Engineer: The target is a PaaI family thioesterase: MPNIEKLKQFFAKDLFALSLGIEIVDIKEHQATCELILKETHYNAGGSVQGGVLFTLGDFAFAVASNSAGFLTVSLNNTISYFSPPKGNKLTATATRLNSTKRTCIYEVSLLDTYDTLVAKMTVTGYIKDIPLDVV

The starting binder is a nanobody: EVQLVESGGGLVQAGGSLRLSCAASGSISSVQEIGWYRQAPGKQRVVVASIDKDGDIGYSNSVKGRFTISRDNAKNTVYLQMNSLKPEDTAVYYCWLKRLRGRWYWGQGTQVTVSS

The predicted pose of the binder on its target:
Amino acid sequence: MPNIEKLKQFFAKDLFALSLGIEIVDIKEHQATCELILKETHYNAGGSVQGGVLFTLGDFAFAVASNSAGFLTVSLNNTISYFSPPKGNKLTATATRLNSTKRTCIYEVSLLDTYDTLVAKMTVTGYIKDIPLDVV
Amino acid sequence: EVQLVESGGGLVQAGGSLRLSCAASGSISSVQEIGWYRQAPGKQRVVVASIDKDGDIGYSNSVKGRFTISRDNAKNTVYLQMNSLKPEDTAVYYCWLKRLRGRWYWGQGTQVTVSS
Repeated sequence: MPNIEKLKQFFAKDLFALSLGIEIVDIKEHQATCELILKETHYNAGGSVQGGVLFTLGDFAFAVASNSAGFLTVSLNNTISYFSPPKGNKLTATATRLNSTKRTCIYEVSLLDTYDTLVAKMTVTGYIKDIPLDVV
Repeated sequence: EVQLVESGGGLVQAGGSLRLSCAASGSISSVQEIGWYRQAPGKQRVVVASIDKDGDIGYSNSVKGRFTISRDNAKNTVYLQMNSLKPEDTAVYYCWLKRLRGRWYWGQGTQVTVSS
């Protein structure tokens, strides 16, 4: 079983994600939920949430979910589709494993706005390195 | 640049009603989103209801069916009609406005207390 406090300590070293304000709020077997409270700095010049903010939130949720199994796991491919502008000031990303082999995994990430509207979706292919992580 | 002033809070018994008003110092007709958030003691500030620039309304699940958001663009005012109030609705209620380019404005808040 993954230890959420050890994972928070491990991912606290991700200064880029920390600078955006991304937080881990739940971890289950092969699943993680992360949140982001939007700030003015998250918006593009046109007044919409920066697509990169949604991408980073989703990629971070993937990283938490996949690395929680205890082996260093990195992204090989990320595909994101943006469906609609988020409303409110909270984004929630839930990464769930769809399939795994010894060295690869495939995750789906759902991104919801404050009203639980699906505003974006990612598919992530990960590579599982034979490198243990201290998350237990 | 924009000031928001809430009014209408107070103490009310469970099952009662209150109407909150938020007066804006500038036009609200062109905003990206305007609405209400609340913060209960020891909790994070969370959304209650909002209206976007296209007139689409969102409600949090905890207030849907009991609260109604509306606005009067001529008066630069947004309202929150709160019916069937519960003790769990006790919070400071904040008016919130989001403008183009992501600039946000908050009011000072108005206390709503619902006694059992």

Where do they meet?

Analyst: At the target's loop residues Leu38, Lys39, Tyr43, Ala45 to Gly47, Lys87 to Asn89, Thr114 and Tyr115, plus helical Glu40. Numbering is sequential along each chain, with no antibody scheme. All structures and binding effects here are computed, and none has been tested experimentally.

Engineer: Each round edits the best design so far, the template. The first makes Tyr59→Glu in CDR2 and Arg101→Ser in CDR3. Tyr59 grazes target Tyr115, and Arg101 grazes Ala45 and Gly47. How should the variant rank against the start?

Analyst: Above it in predicted binding, so it becomes the template. Ser101 packs against and hydrogen-bonds to target Glu40, while Glu59 still only grazes Tyr115. Binder Gln32 gains a bond to the Gly47 backbone, though binder Asp52 and Trp104 lose some packing. The new bonds may explain the gain, but neither edit is isolated.

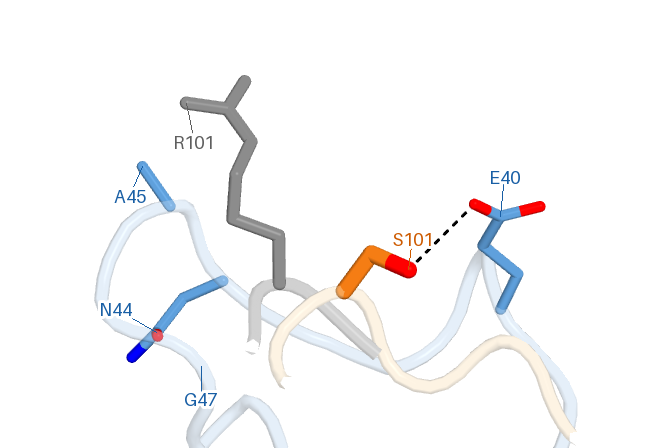
Arg101→Ser near target Glu40, Ala45 and Gly47, with the old side chain gray, the new one orange and target residues blue. In every panel, a dashed line is a polar contact in that particular model; only those that persist from model to model count as bonds in the text.

Engineer: Next is Glu59→Met with CDR3's Trp96→Asn, Lys98→Val and Trp104→Gln. On the target, Glu59 skims Tyr115, Trp96 rests on Gly88, Lys98 hydrogen-bonds to Tyr43 and the Gly88 backbone, and Trp104 brushes Leu38, Lys39 and Asn89. Is this a stronger partner?

Analyst: No, a far weaker one by prediction. Gln104 hydrogen-bonds to target Asn89 and the Leu38 backbone, and Met59 stays marginal, but Asn96 and Val98 have no stable contact. Those losses probably dominate.

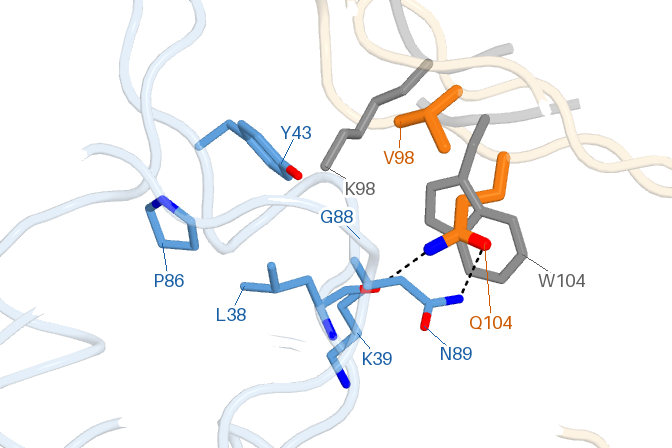
Trp104→Gln and Lys98→Val near target Leu38, Tyr43, Gly88 and Asn89.

Engineer: CDR2's Ser50 hydrogen-bonds to target Tyr115 through both backbone and side chain. How does Ser50→Pro stack up?

Analyst: Far behind the template in modelled binding, with no reliable placement on the target. Proline has neither a hydroxyl nor a backbone NH, so it likely cannot hold Tyr115 as serine does.

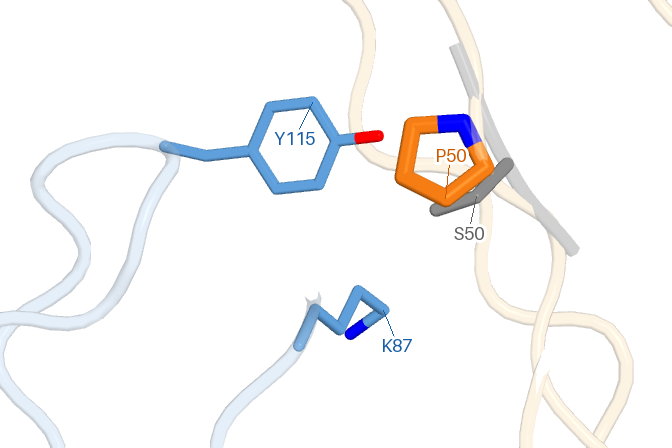
Ser50→Pro laid onto the template's pose, near target Lys87 and Tyr115.

Engineer: Take Ser50→Phe, Asp52→Ser, Leu100→Phe and Ser101→Thr. In CDR2, Ser50 bonds to target Tyr115 and Asp52 forms a salt bridge with Lys87. In CDR3, Leu100 skims Tyr43 and Gly47, and Ser101 bonds to Glu40. Where does this rank?

Analyst: Far below the template, as predicted binding goes. The pose is too uncertain to read contacts from. Crowding at position 50 and the lost charge at 52 are plausible causes.

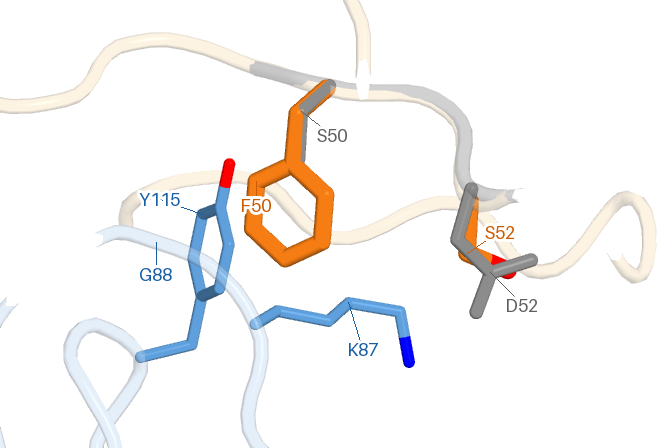
Ser50→Phe and Asp52→Ser laid onto the template's pose, near target Lys87, Gly88 and Tyr115.

Engineer: CDR3's Gly102 lightly touches target Lys39, Glu40 and Tyr43. Does Gly102→Ala make a stronger partner?

Analyst: No, it is predicted to be weaker. Ala102 packs against Tyr43 and binder Asp52 regains packing with Lys87, but binder Ser101 and Gly58 lose their hydrogen bonds to Glu40 and Tyr115. Even a methyl group may disturb a loop shape that glycine permits.

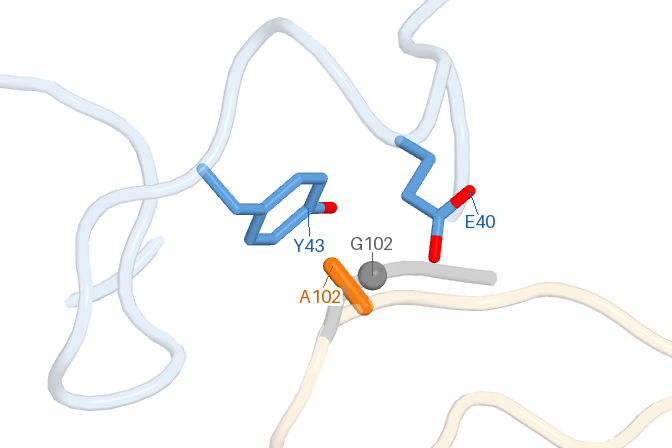
Gly102→Ala beside target Glu40 and Tyr43.

Engineer: How does Trp104→Gln alone stack up? The tryptophan brushes target Leu38, Lys39 and Asn89.

Analyst: Ahead on predicted binding, and it joins the template. Gln104 hydrogen-bonds to the Leu38 backbone, so a polar amide seems to suit this spot better than a loosely seated ring. That points to the other edits as the trouble in the second round.

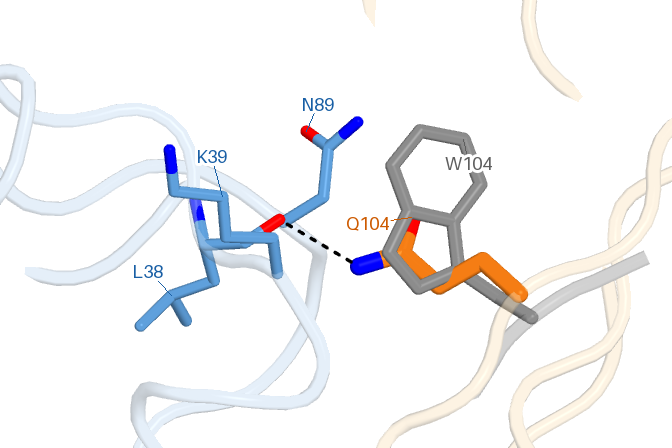
Trp104→Gln beside target Leu38, Lys39 and Asn89.

Engineer: Now Gly58→Asp with Gly102→Arg. CDR2's Gly58 bonds through its backbone to target Tyr115, and Gly102 skims Lys39, Glu40 and Tyr43. How should the pair rank?

Analyst: Far below the template in computed binding. Asp58 packs against target Lys87 and Tyr115 and salt-bridges the lysine. Arg102 lies against Tyr43 and Gly47, bonding to the latter's backbone. However, the binder loses Gln32's bond to Gly47, Lys98's packing with Tyr43 and Ser101's bond to Glu40, which may outweigh the additions.

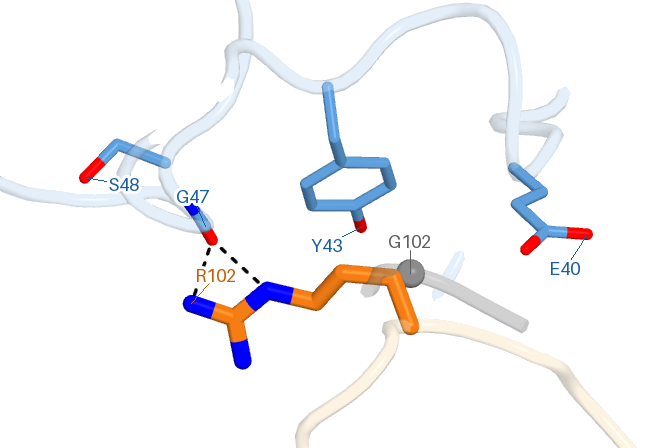
Gly102→Arg near target Glu40, Tyr43 and Gly47.

Engineer: CDR2's Asp56 only just reaches target Lys87. Does Asp56→Leu give a stronger partner?

Analyst: No, about an equivalent one by prediction, so the template stays. Leu56 bonds to Lys87 through its backbone, and the side chain seems to matter little.

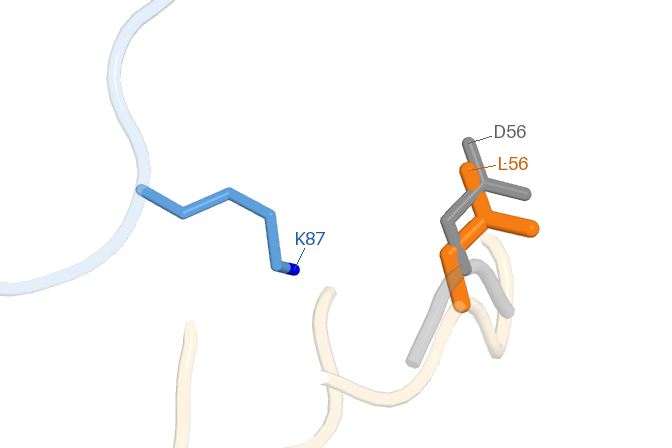
Asp56→Leu beside target Lys87.

Engineer: Consider Gly58→Lys, Lys98→Pro, Leu100→Gln and Ser101→Gln. On the target, Gly58 bonds to Tyr115, Lys98 to Tyr43 and Gly88, and Ser101 to Glu40, while Leu100 grazes Gly47. How does that compare?

Analyst: Far behind in predicted binding, and the pose shifts. Lys58 packs against target Lys87 and Tyr115 and bonds to Thr117. Pro98 touches Tyr43 without hydrogen bonds, and neither new glutamine holds a contact. Lost CDR3 bonds, or a positive charge placed beside Lys87, could be responsible.

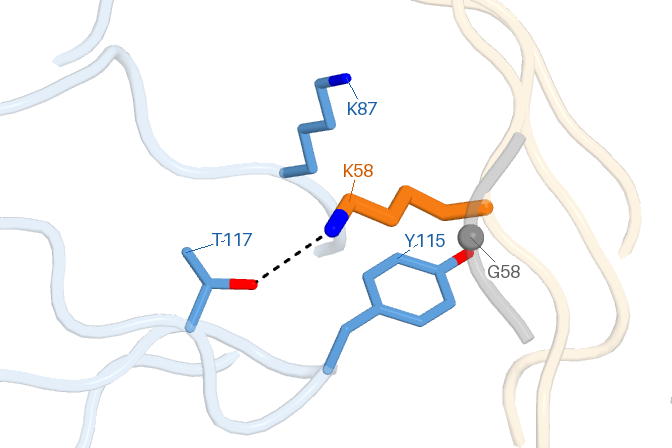
Gly58→Lys near target Lys87, Tyr115 and Thr117.

Engineer: Where does Gly58→Asp rank by itself, replacing the glycine whose backbone bonds to target Tyr115?

Analyst: Above the template in modelled binding, and it is carried forward. Asp58 packs against target Lys87 and Tyr115 and joins binder Asp52 in salt-bridging Lys87. Matching that charge while filling space likely helps. This also implicates Arg102 in the earlier pair's loss.

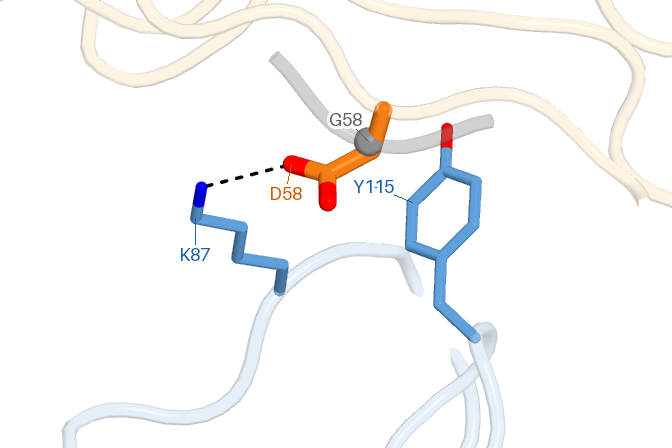
Gly58→Asp beside target Lys87 and Tyr115.

Engineer: Binder Trp96 now lies against target Gly88 and Asn89. Does Trp96→Val make a stronger partner?

Analyst: No, a far weaker one is expected. Val96 merely grazes Asn89. A glycine leaves the target's backbone exposed, and a broad ring can probably cover that surface where valine falls short.

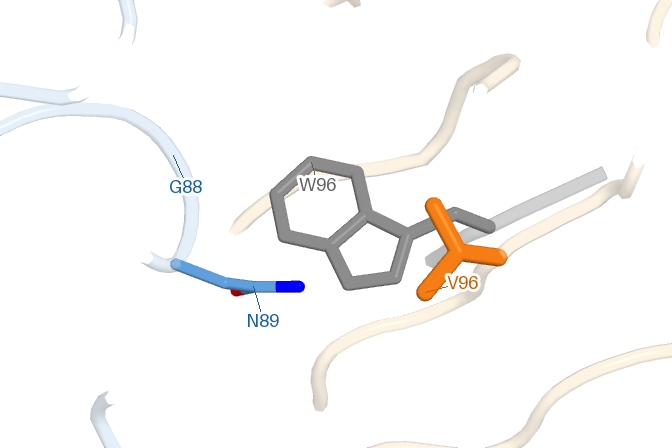
Trp96→Val beside target Gly88 and Asn89.

Engineer: Next come Ile57→Thr and Glu59→Tyr in CDR2, with Lys98→Arg and Leu100→Phe. Ile57 has no lasting contact, Glu59 skims target Tyr115, Lys98 bonds to Tyr43 and Gly88, and Leu100 skims Gly47. How do they stack up?

Analyst: Ahead on predicted binding, so all four enter the template. Phe100 packs against target Gly46 and Gly47, while Thr57 and Tyr59 add no contact. Arg98 keeps the packing with Tyr43 but not lysine's hydrogen bonds, and binder Gln32 loses its bond to Gly47. Another ring over glycines is a plausible benefit, though no single edit can be credited.

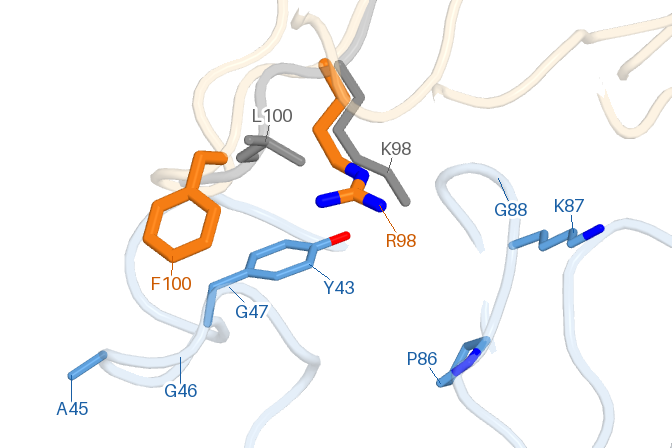
Lys98→Arg and Leu100→Phe near target Tyr43, Gly46, Gly47 and Gly88.

Engineer: How should Phe100→Tyr, Ser101→Leu, Gly102→Leu and Arg103→Leu rank together? In this CDR3 stretch, Phe100 covers target Gly46 and Gly47, Ser101 and Arg103 engage Glu40, and Gly102 skims Lys39, Glu40 and Tyr43.

Analyst: Far below the template in computed binding, with no dependable pose. Leucines probably make poor neighbours for charged Glu40, and the loop also loses its glycine.

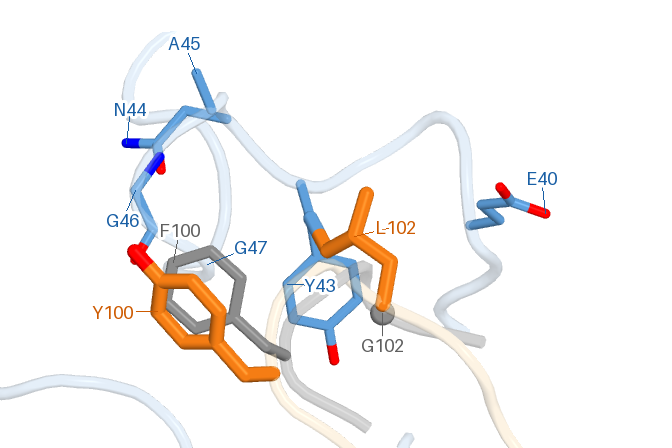
Phe100→Tyr and Gly102→Leu near target Glu40, Tyr43, Gly46 and Gly47.

Engineer: Does Gly102→Arg alone give a stronger partner? The glycine still brushes target Lys39, Glu40 and Tyr43.

Analyst: No, a far weaker one in the predictions. Arg102 packs against target Glu40, Tyr43 and Ala45 and bonds to the Asn44 and Ala45 backbones. Binder Arg98 and Arg103 gain polar contacts too. Yet Phe100 leaves Gly47, and Ser101 loses its Glu40 bond, as it does with alanine at 102. A side chain here seems to disrupt the loop's fit, whatever contacts it adds.

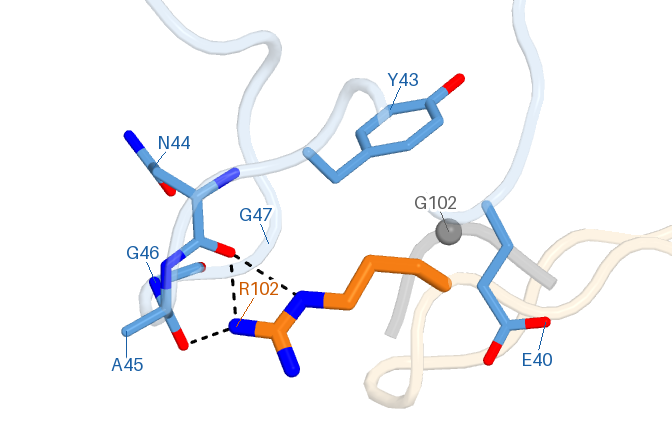
Gly102→Arg near target Glu40, Tyr43, Asn44 and Ala45.

Engineer: Binder Arg98 rests on target Tyr43, and Ser101 bonds to Glu40. How does Arg98→Gly with Ser101→Pro compare?

Analyst: Far behind on predicted binding. Gly98 holds no contact, and Pro101 only skims Glu40 and Tyr43. Binder Arg103 gains a salt bridge to Glu40, while Asp52 loses its bridge to Lys87. Removing both the long side chain and the hydroxyl likely loosens CDR3.

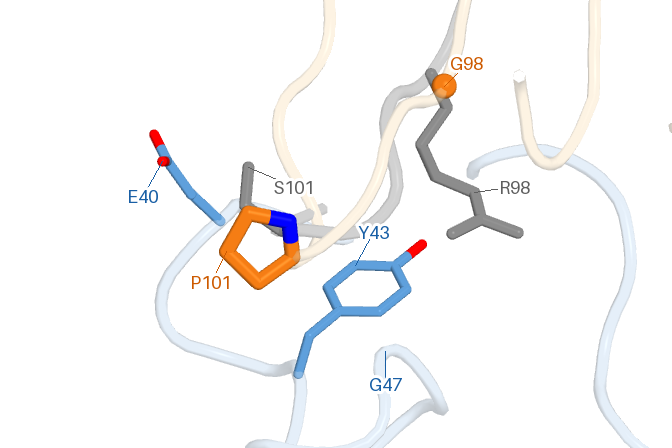
Ser101→Pro and Arg98→Gly near target Glu40, Tyr43 and Gly47.

Engineer: Take Ser50→Glu, Tyr59→Trp, Arg98→Val and Gly102→Leu. Ser50 bonds to target Tyr115, Tyr59 grazes it, Arg98 rests on Tyr43, and Gly102 skims Lys39, Glu40 and Tyr43. Where does this rank?

Analyst: Far below the template in modelled binding. No trustworthy pose emerges, so contacts cannot explain it, though earlier rounds cast suspicion on positions 50, 98 and 102.

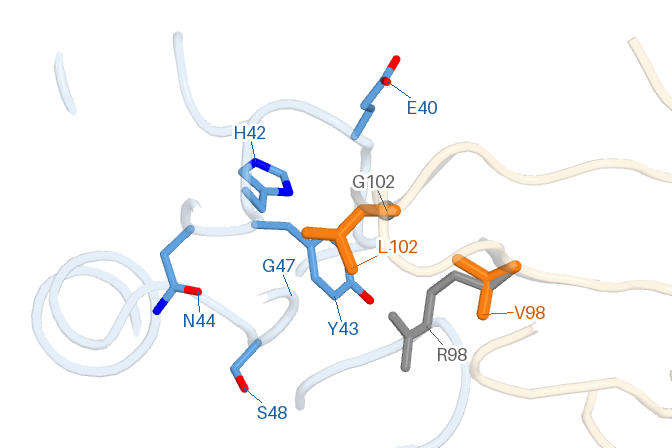
Gly102→Leu and Arg98→Val laid onto the template's pose, near target Glu40, Tyr43 and Gly47.

Engineer: CDR1's Glu33 packs against target Lys87 and bonds to the Gly88 backbone, while binder Arg103 leans on Glu40. Do Glu33→Ile and Arg103→Ser make a stronger partner?

Analyst: No, a far weaker one by prediction, and its placement is uncertain. Each edit removes a charge opposite to that of its target neighbour, so either could contribute.

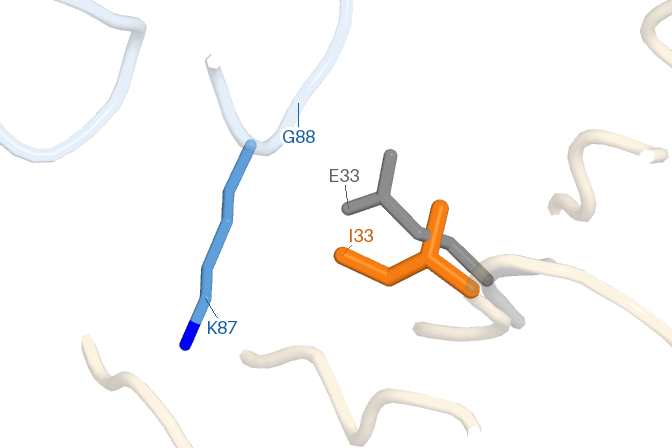
Glu33→Ile beside target Lys87 and Gly88.

Engineer: How does Glu33→Asp with Gly102→Ile stack up? Glu33 meets target Lys87 and Gly88, and Gly102 brushes Lys39, Glu40 and Tyr43.

Analyst: Far behind in expected binding, without a settled pose. Aspartate keeps the charge but may be too short. Replacing Gly102 could also account for the loss by itself.

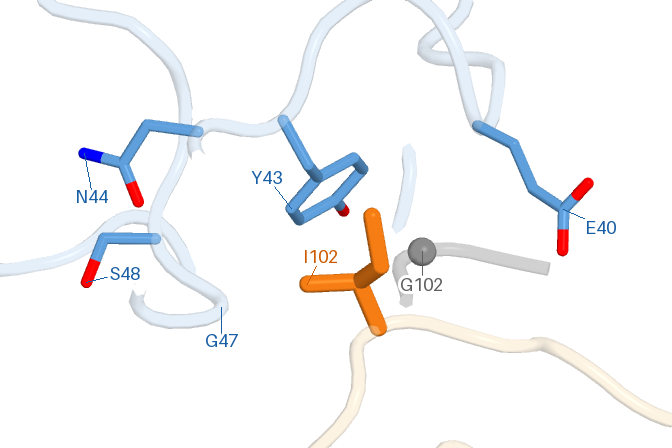
Gly102→Ile near target Glu40, Tyr43 and Gly47.

Engineer: Which design is best overall?

Analyst: The template from the twelfth round: EVQLVESGGGLVQAGGSLRLSCAASGSISSVQEIGWYRQAPGKQRVVVASIDKDGDTDYSNSVKGRFTISRDNAKNTVYLQMNSLKPEDTAVYYCWLRRFSGRQYWGQGTQVTVSS

It carries Ile57→Thr, Gly58→Asp, Lys98→Arg, Leu100→Phe, Arg101→Ser and Trp104→Gln, with position 59 back to tyrosine. Its predicted binding is far better than the start's, and its interface is modelled with confidence.

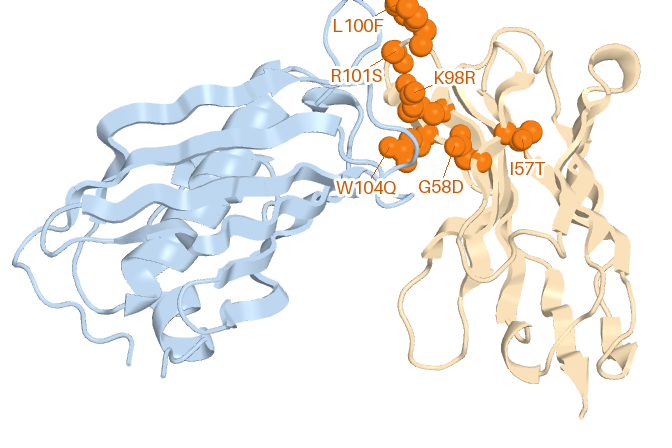
The whole final complex, with the target pale blue, the binder pale orange and side chains that differ from the start as orange spheres.

Engineer: What does this target want from a binder?

Analyst: The predictions favor acidic side chains around target Lys87, supplied by binder Glu33, Asp52 and Asp58, with the clearest evidence for Asp58. Target Tyr115 takes a small hydrogen-bonding serine at binder position 50. Framework Tyr37 bonds to target Asn89 and framework Val47 packs against Thr114 and Tyr115, though neither is varied.

In CDR3, they favor broad rings over the target's glycines: Trp96 on Gly88 and, less certainly, Phe100 on Gly46 and Gly47. They also favor a long lysine or arginine at 98 against target Tyr43, Ser101 and Arg103 beside Glu40, and Gln104 reaching the Leu38 backbone.

They argue against shrinking Trp96, putting proline at 50 or replacing Gly102. Bulky residues at 50 and short ones at 98 also fare badly, though these appear only in combinations. Added contacts are not expected to help when they displace those the loop already makes.